The target was a putative pterin-4-alpha-carbinolamine dehydratase from Actinomycetes.

Target sequence: MSEKLTDQQVLDAGLTGWATHDDALHVRFDTGDFAKALALVDAIGAVAEELNHHPDLELGWGRVEVHLTSHDVGGITGRDLTLARRIDELATEAGVRASP

Starting nanobody sequence: QVQLQESGGGLVQAGGSLRLSCTTSGRTSGIEVESWFRQAPGEEREFVGAISRSSGSTYYADSVKGRFTISRDNAKNTFYLQMNSLKTEDTAVYYCAAGFGEGARRAIDYLYWGQGTQVTVSS

Nothing here was measured: the structures and the effects on binding are all computed predictions.

## Position 101, G to L

Taken on its own, G to L at position 101 of the binder (numbered sequentially along the chain) was predicted to favor binding strongly. This CDR3 glycine had only grazed the target's G78, R79 and T82, whereas leucine packed against T82. The binder's Q1 also picked up a contact with target Q8. Leucine probably filled space against the helix that glycine left empty, and it may have made the loop less floppy. This design became the reference.

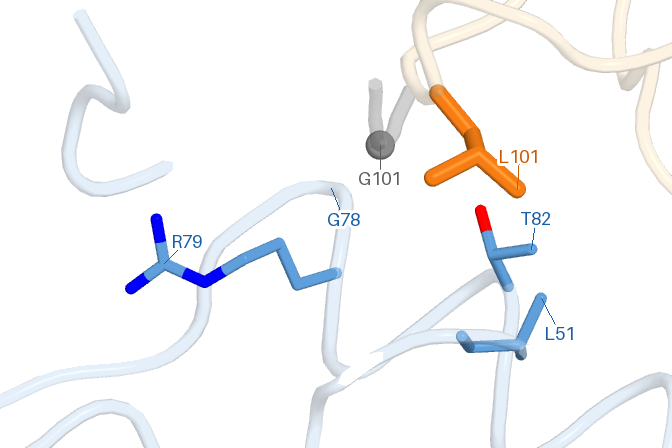
G to L at position 101, with the old residue in gray, the new one in orange, and target L51, G78, R79 and T82 in blue. Each close-up shows one of several predicted models, with close polar atoms joined by dashes; some don't hold up in repeat predictions, and the text doesn't count them.

## Position 30, G to A

With G to A at position 30, in CDR1, predicted recognition of the target was essentially unchanged. Alanine rested against target E3, which glycine had hardly reached, while the binder's S29 exchanged its backbone hydrogen bond to target Q9 for a hydrogen bond to E3. It looked like an even trade, and the mutation was not kept.

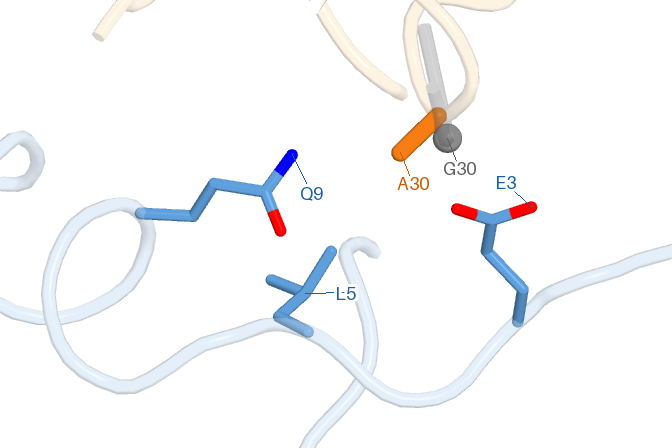
G to A at position 30, beside target E3, L5 and Q9.

## Position 112, Y to M

Mutating Y to M at position 112 weakened the modelled engagement with the target. The CDR3 tyrosine had both packed against target D12 and hydrogen-bonded to it, and methionine found no lasting partner. Elsewhere, binder L111 lost its contact with target A13, while binder L101 gained one with target L51. The losses may have outweighed the gain, though the contacts did not single out a cause. Tyrosine stayed.

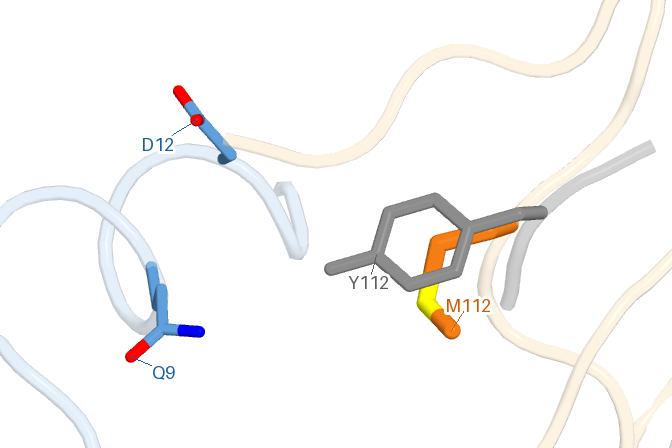
Y to M at position 112, with target Q9 and D12.

## Position 110, Y to Q

With Y to Q at position 110 installed, the nanobody was predicted to be a far inferior binder, and the mutation was dropped. In the reference this CDR3 tyrosine only brushed target R85, yet the glutamine design could not be placed reliably on the target. So light a contact did not explain the loss; perhaps the ring supported the shape of the loop.

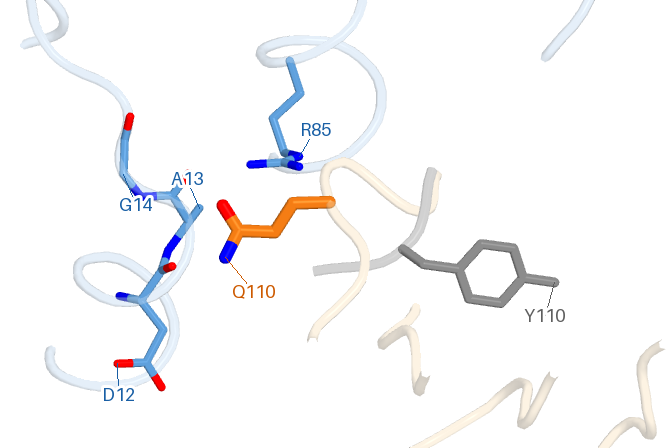
Y to Q at position 110, overlaid on the reference pose, with target D12, A13, G14 and R85.

## Position 108, I to L

By itself, I to L at position 108 appeared to disfavor binding severely in the prediction. The CDR3 isoleucine had lain against target R85, R86 and E89, with its backbone hydrogen-bonded to R85. Leucine gave no dependable bound arrangement. Since the two are equal in size, shape was the likely issue: branching close to the backbone may have suited both the local conformation and the fit against the aliphatic stems of those charged residues. Isoleucine was retained.

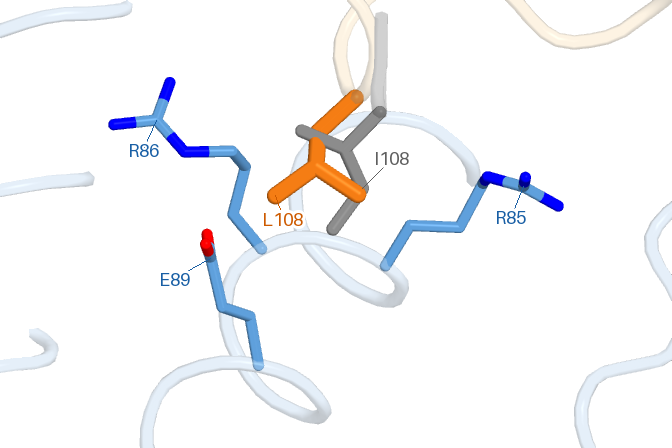
I to L at position 108, with target R85, R86 and E89.

## Position 106, R to H

In the design with R to H at position 106, computed recognition of the target was poorer. The CDR3 arginine had formed a salt bridge with target E89, despite sitting near the target's positively charged R86. Histidine packed against R86 but gave up the bridge, and binder L111 lost contact with target L81. A shorter, mostly neutral side chain seemed a poor substitute for the ion pair, so the reference stood.

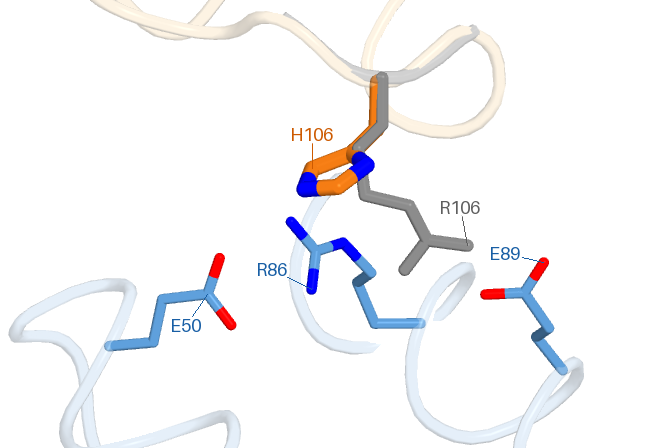
R to H at position 106, with target E50, R86 and E89.

## Position 106, R to Q

Predicted engagement also faded with R to Q at position 106. Glutamine merely skimmed target R86 and E89, and binder L111 again came away from target L81. Both replacements removed the like-charge pairing with R86 and both fared worse, which suggested that the bridge to E89 was worth more than the repulsion cost. Arginine remained.

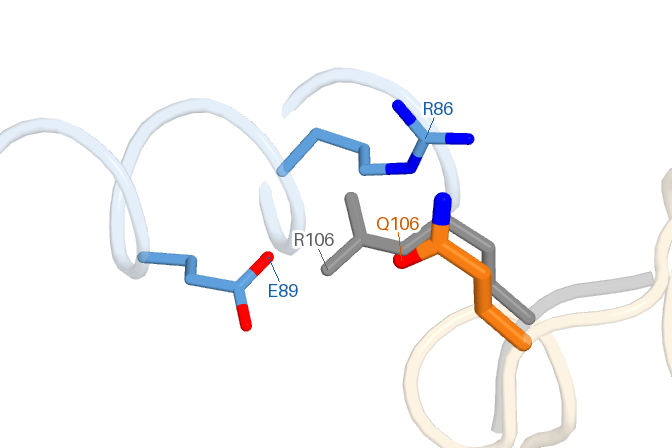
R to Q at position 106, beside target R86 and E89.

## Position 29, S to T

Carrying S to T at position 29, the nanobody was expected to be a roughly equivalent binder. Threonine preserved this CDR1 residue's backbone hydrogen bond to target Q9 and added packing against target E3, while binder E32 came to rest on target M1. These additions lay on the target's N-terminal loop, where mobility may have limited their value. The mutation was not carried forward.

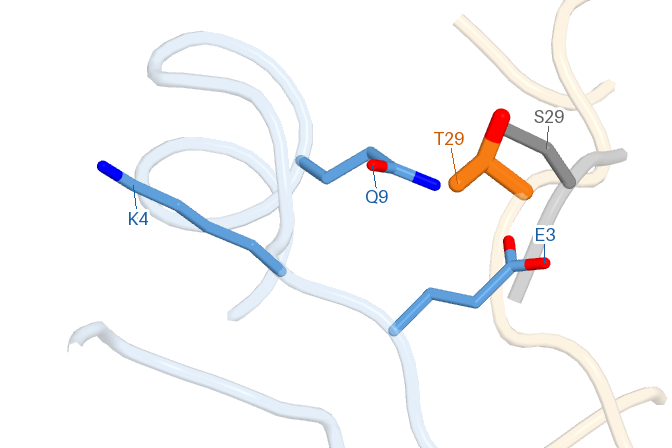
S to T at position 29, with target E3, K4 and Q9.

## Position 30, G to N

Taken alone, G to N at position 30 appeared neutral for predicted binding. Where glycine had just grazed target E3, asparagine packed against both E3 and L5, and binder L101 reached target L51. In return, the binder's Q1, S29 and L111 lost their respective contacts with target Q8, Q9 and L81. As with alanine, a side chain here rearranged contacts without a clear benefit, and the reference kept glycine.

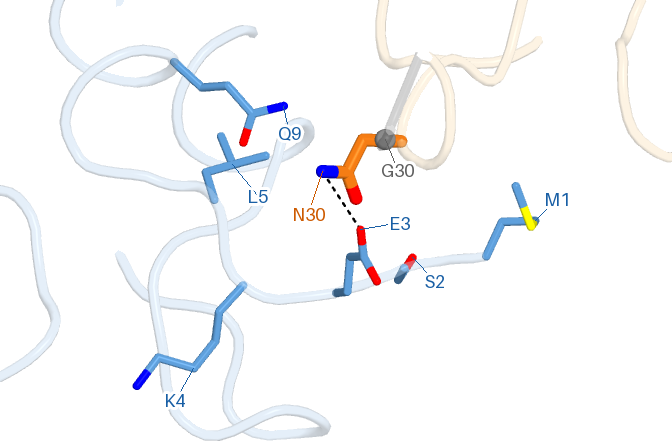
G to N at position 30, with target M1 through L5 and Q9.

## Position 110, Y to W

With Y to W at position 110, modelled recognition of the target declined. Tryptophan touched target R85 as lightly as tyrosine had, but binder Y112 lost its hydrogen bond to target D12, and binder Q1 left target Q8. The penalty was milder than for glutamine, consistent with a site that favored an aromatic ring but accommodated the larger one imperfectly. The reference was unchanged.

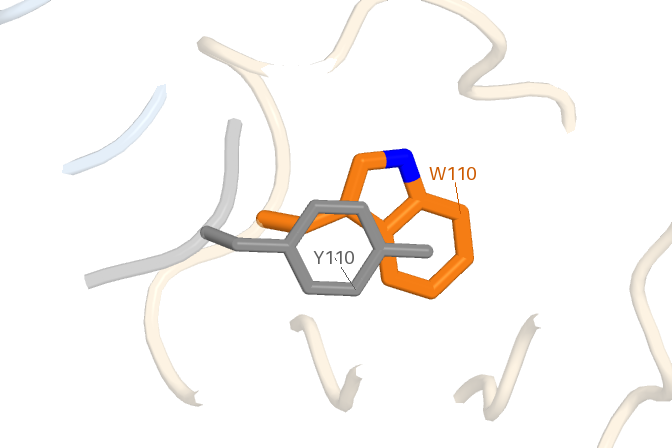
Y to W at position 110, with no target residue near enough to be drawn.

## Position 109, D to E

Computed engagement fell sharply with D to E at position 109. The CDR3 aspartate had made a salt bridge with target R86, and with glutamate no convincing complex emerged. The charge was the same, so the extra methylene presumably misplaced the carboxylate or upset the loop's conformation. Aspartate was kept.

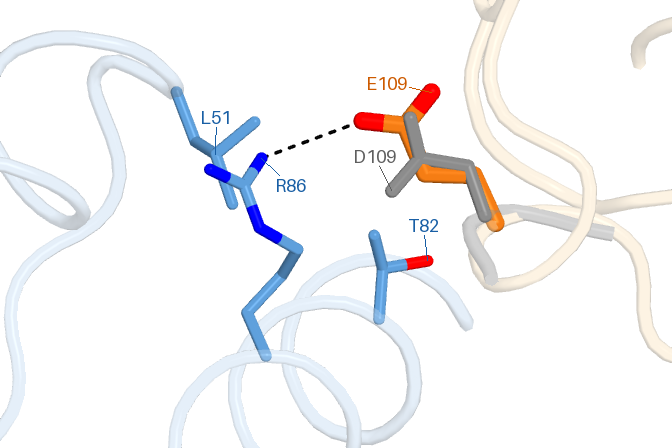
D to E at position 109, with target L51, T82 and R86.

## Position 112, Y to Q

With Y to Q at position 112 in place, the nanobody was predicted to bind about as well as the reference. Glutamine held neither of tyrosine's contacts with target D12. Elsewhere, binder S29 switched its hydrogen bonding from target Q9 to E3, and binder G30 formed a backbone-to-backbone hydrogen bond with target M1. Binder F100 traded target L5 for R79, and binder Q1 lost target Q8.

Methionine and glutamine had both abandoned D12, but only methionine was penalized. Either that contact mattered little or the rearrangements compensated for it here. The reference retained tyrosine.

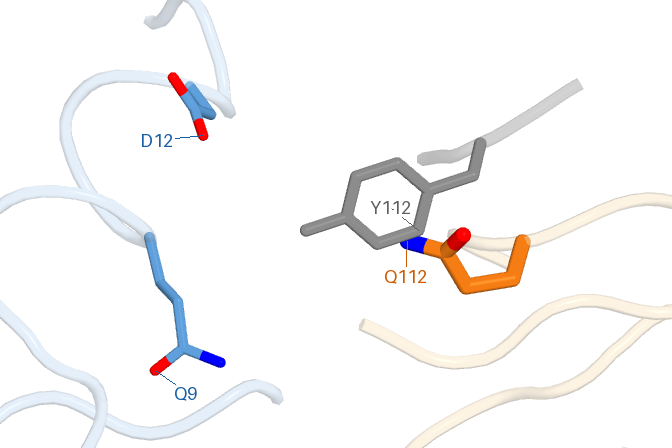
Y to Q at position 112, beside target Q9 and D12.

## Position 111, L to F

As a single mutation, L to F at position 111 was predicted to favor binding by a wide margin. The CDR3 leucine had sat against target A13, L81 and R85, and phenylalanine kept these while also reaching T82. Binder L101 gained packing against target L51, and the backbone of binder Y110 hydrogen-bonded to R85.

The larger ring probably filled this mostly nonpolar site between helices more completely and seated the neighboring loop better. The improvement came even though binder Y112 let go of target D12 and binder Q1 of target Q8, so neither contact seemed essential. This design, carrying L101 and F111, became the reference.

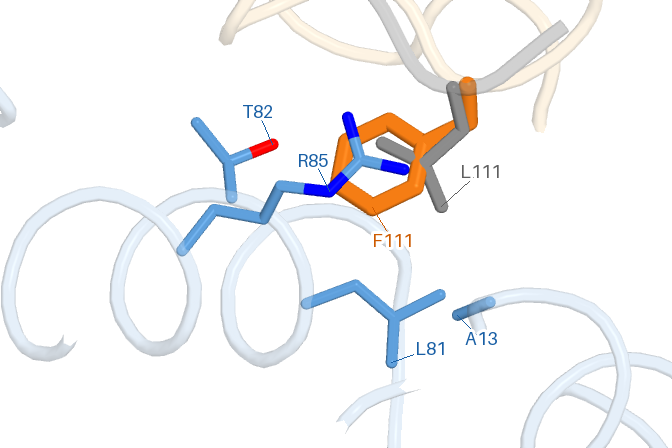
L to F at position 111, with target A13, L81, T82 and R85.

## Position 110, Y to N

In the design with Y to N at position 110, predicted recognition was far poorer. The tyrosine's backbone had been hydrogen-bonded to target R85, and the asparagine design had no trustworthy placement. Asparagine has the same backbone groups, so that bond alone could not explain the result. With both amides faring very badly and tryptophan less so, a structural role for the ring remained the most plausible reading. Tyrosine stayed.

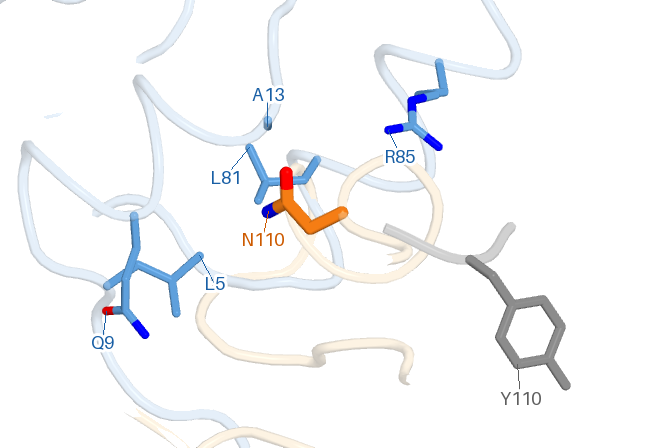
Y to N at position 110, overlaid on the reference pose, with target L5, Q9, A13, L81 and R85.

## Position 111, F to Y

Modelled engagement dropped steeply with F to Y at position 111. Tyrosine still packed against target A13, L81 and R85, and even hydrogen-bonded to the backbone of L81, but it lost T82. In CDR1, binder R27 came off target T6, and binder S29 lost its backbone hydrogen bond to target Q9. Burying the hydroxyl probably cost more than the new bond repaid, and making room for it may have shifted the binder. Phenylalanine was retained.

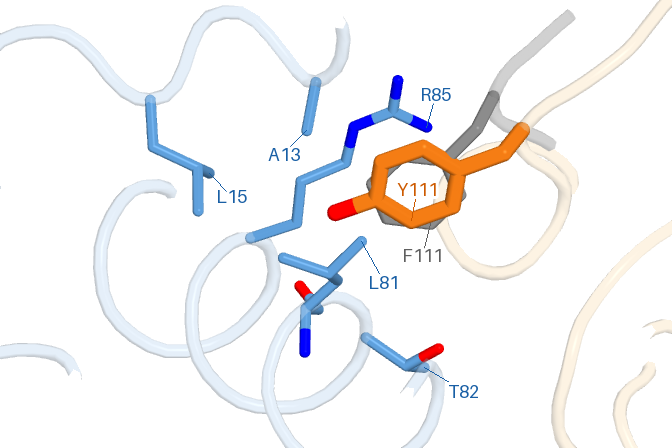
F to Y at position 111, with target A13, L15, L81, T82 and R85.

## Position 107, A to K

With A to K at position 107 installed, the nanobody was expected to be a much weaker binder, and the mutation was set aside. The CDR3 alanine had made no persistent target contact, and lysine yielded no well-defined complex, so the contacts offered no explanation. A long, positive side chain may have crowded the interface or been repelled by target R85 and R86.

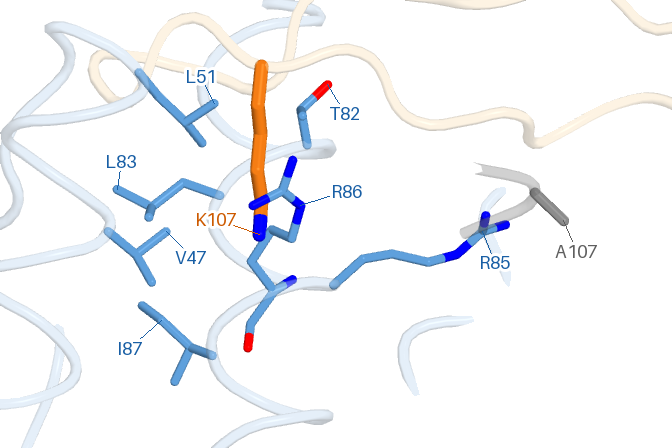
A to K at position 107, overlaid on the reference pose, with target residues including L51, T82, R85 and R86.

## The best design and what the target favored

The best design of the series combined G to L at position 101 with L to F at position 111. It was predicted to bind far better than the starting nanobody, and its interface was modelled with confidence.

Final sequence: QVQLQESGGGLVQAGGSLRLSCTTSGRTSGIEVESWFRQAPGEEREFVGAISRSSGSTYYADSVKGRFTISRDNAKNTFYLQMNSLKTEDTAVYYCAAGFLEGARRAIDYFYWGQGTQVTVSS

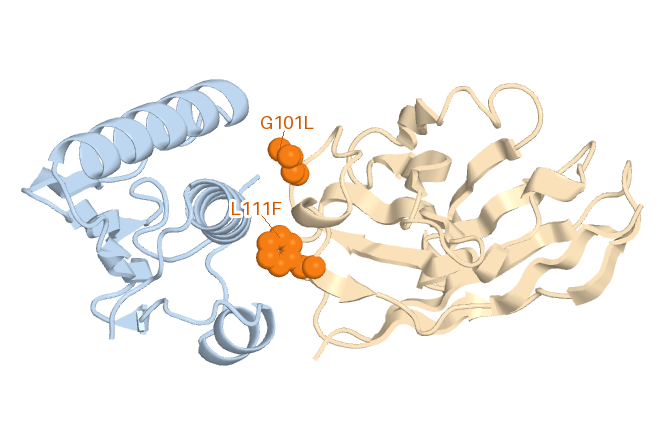
The whole final complex, with the target in pale blue, the binder in pale orange, and side chains that differ from the start as orange spheres.

The predictions favored an interface carried by CDR3 against the target's helical stretch from G78 to E89. Nonpolar bulk suited one part of it: binder F100 lay on target G78 and L81, binder L101 on target L51 and T82, and binder F111 among target A13, L81, T82 and R85. The charged part favored precisely matched binder residues, namely arginine at 106 to pair with target E89, aspartate at 109 to pair with target R86, and isoleucine at 108 to lie against R85 and E89. Tyrosine was the best residue tried at 110, probably because it supported the loop.

The mutations tried at binder positions 29 and 30 made little difference, and position 112 tolerated glutamine but not methionine. The predictions argued against removing the charge at 106, placing lysine at 107, or replacing the ring at 110 with an amide. They also heavily penalized mutations that looked conservative: moving a branch at 108, lengthening the acid at 109, or adding a hydroxyl to the ring at 111.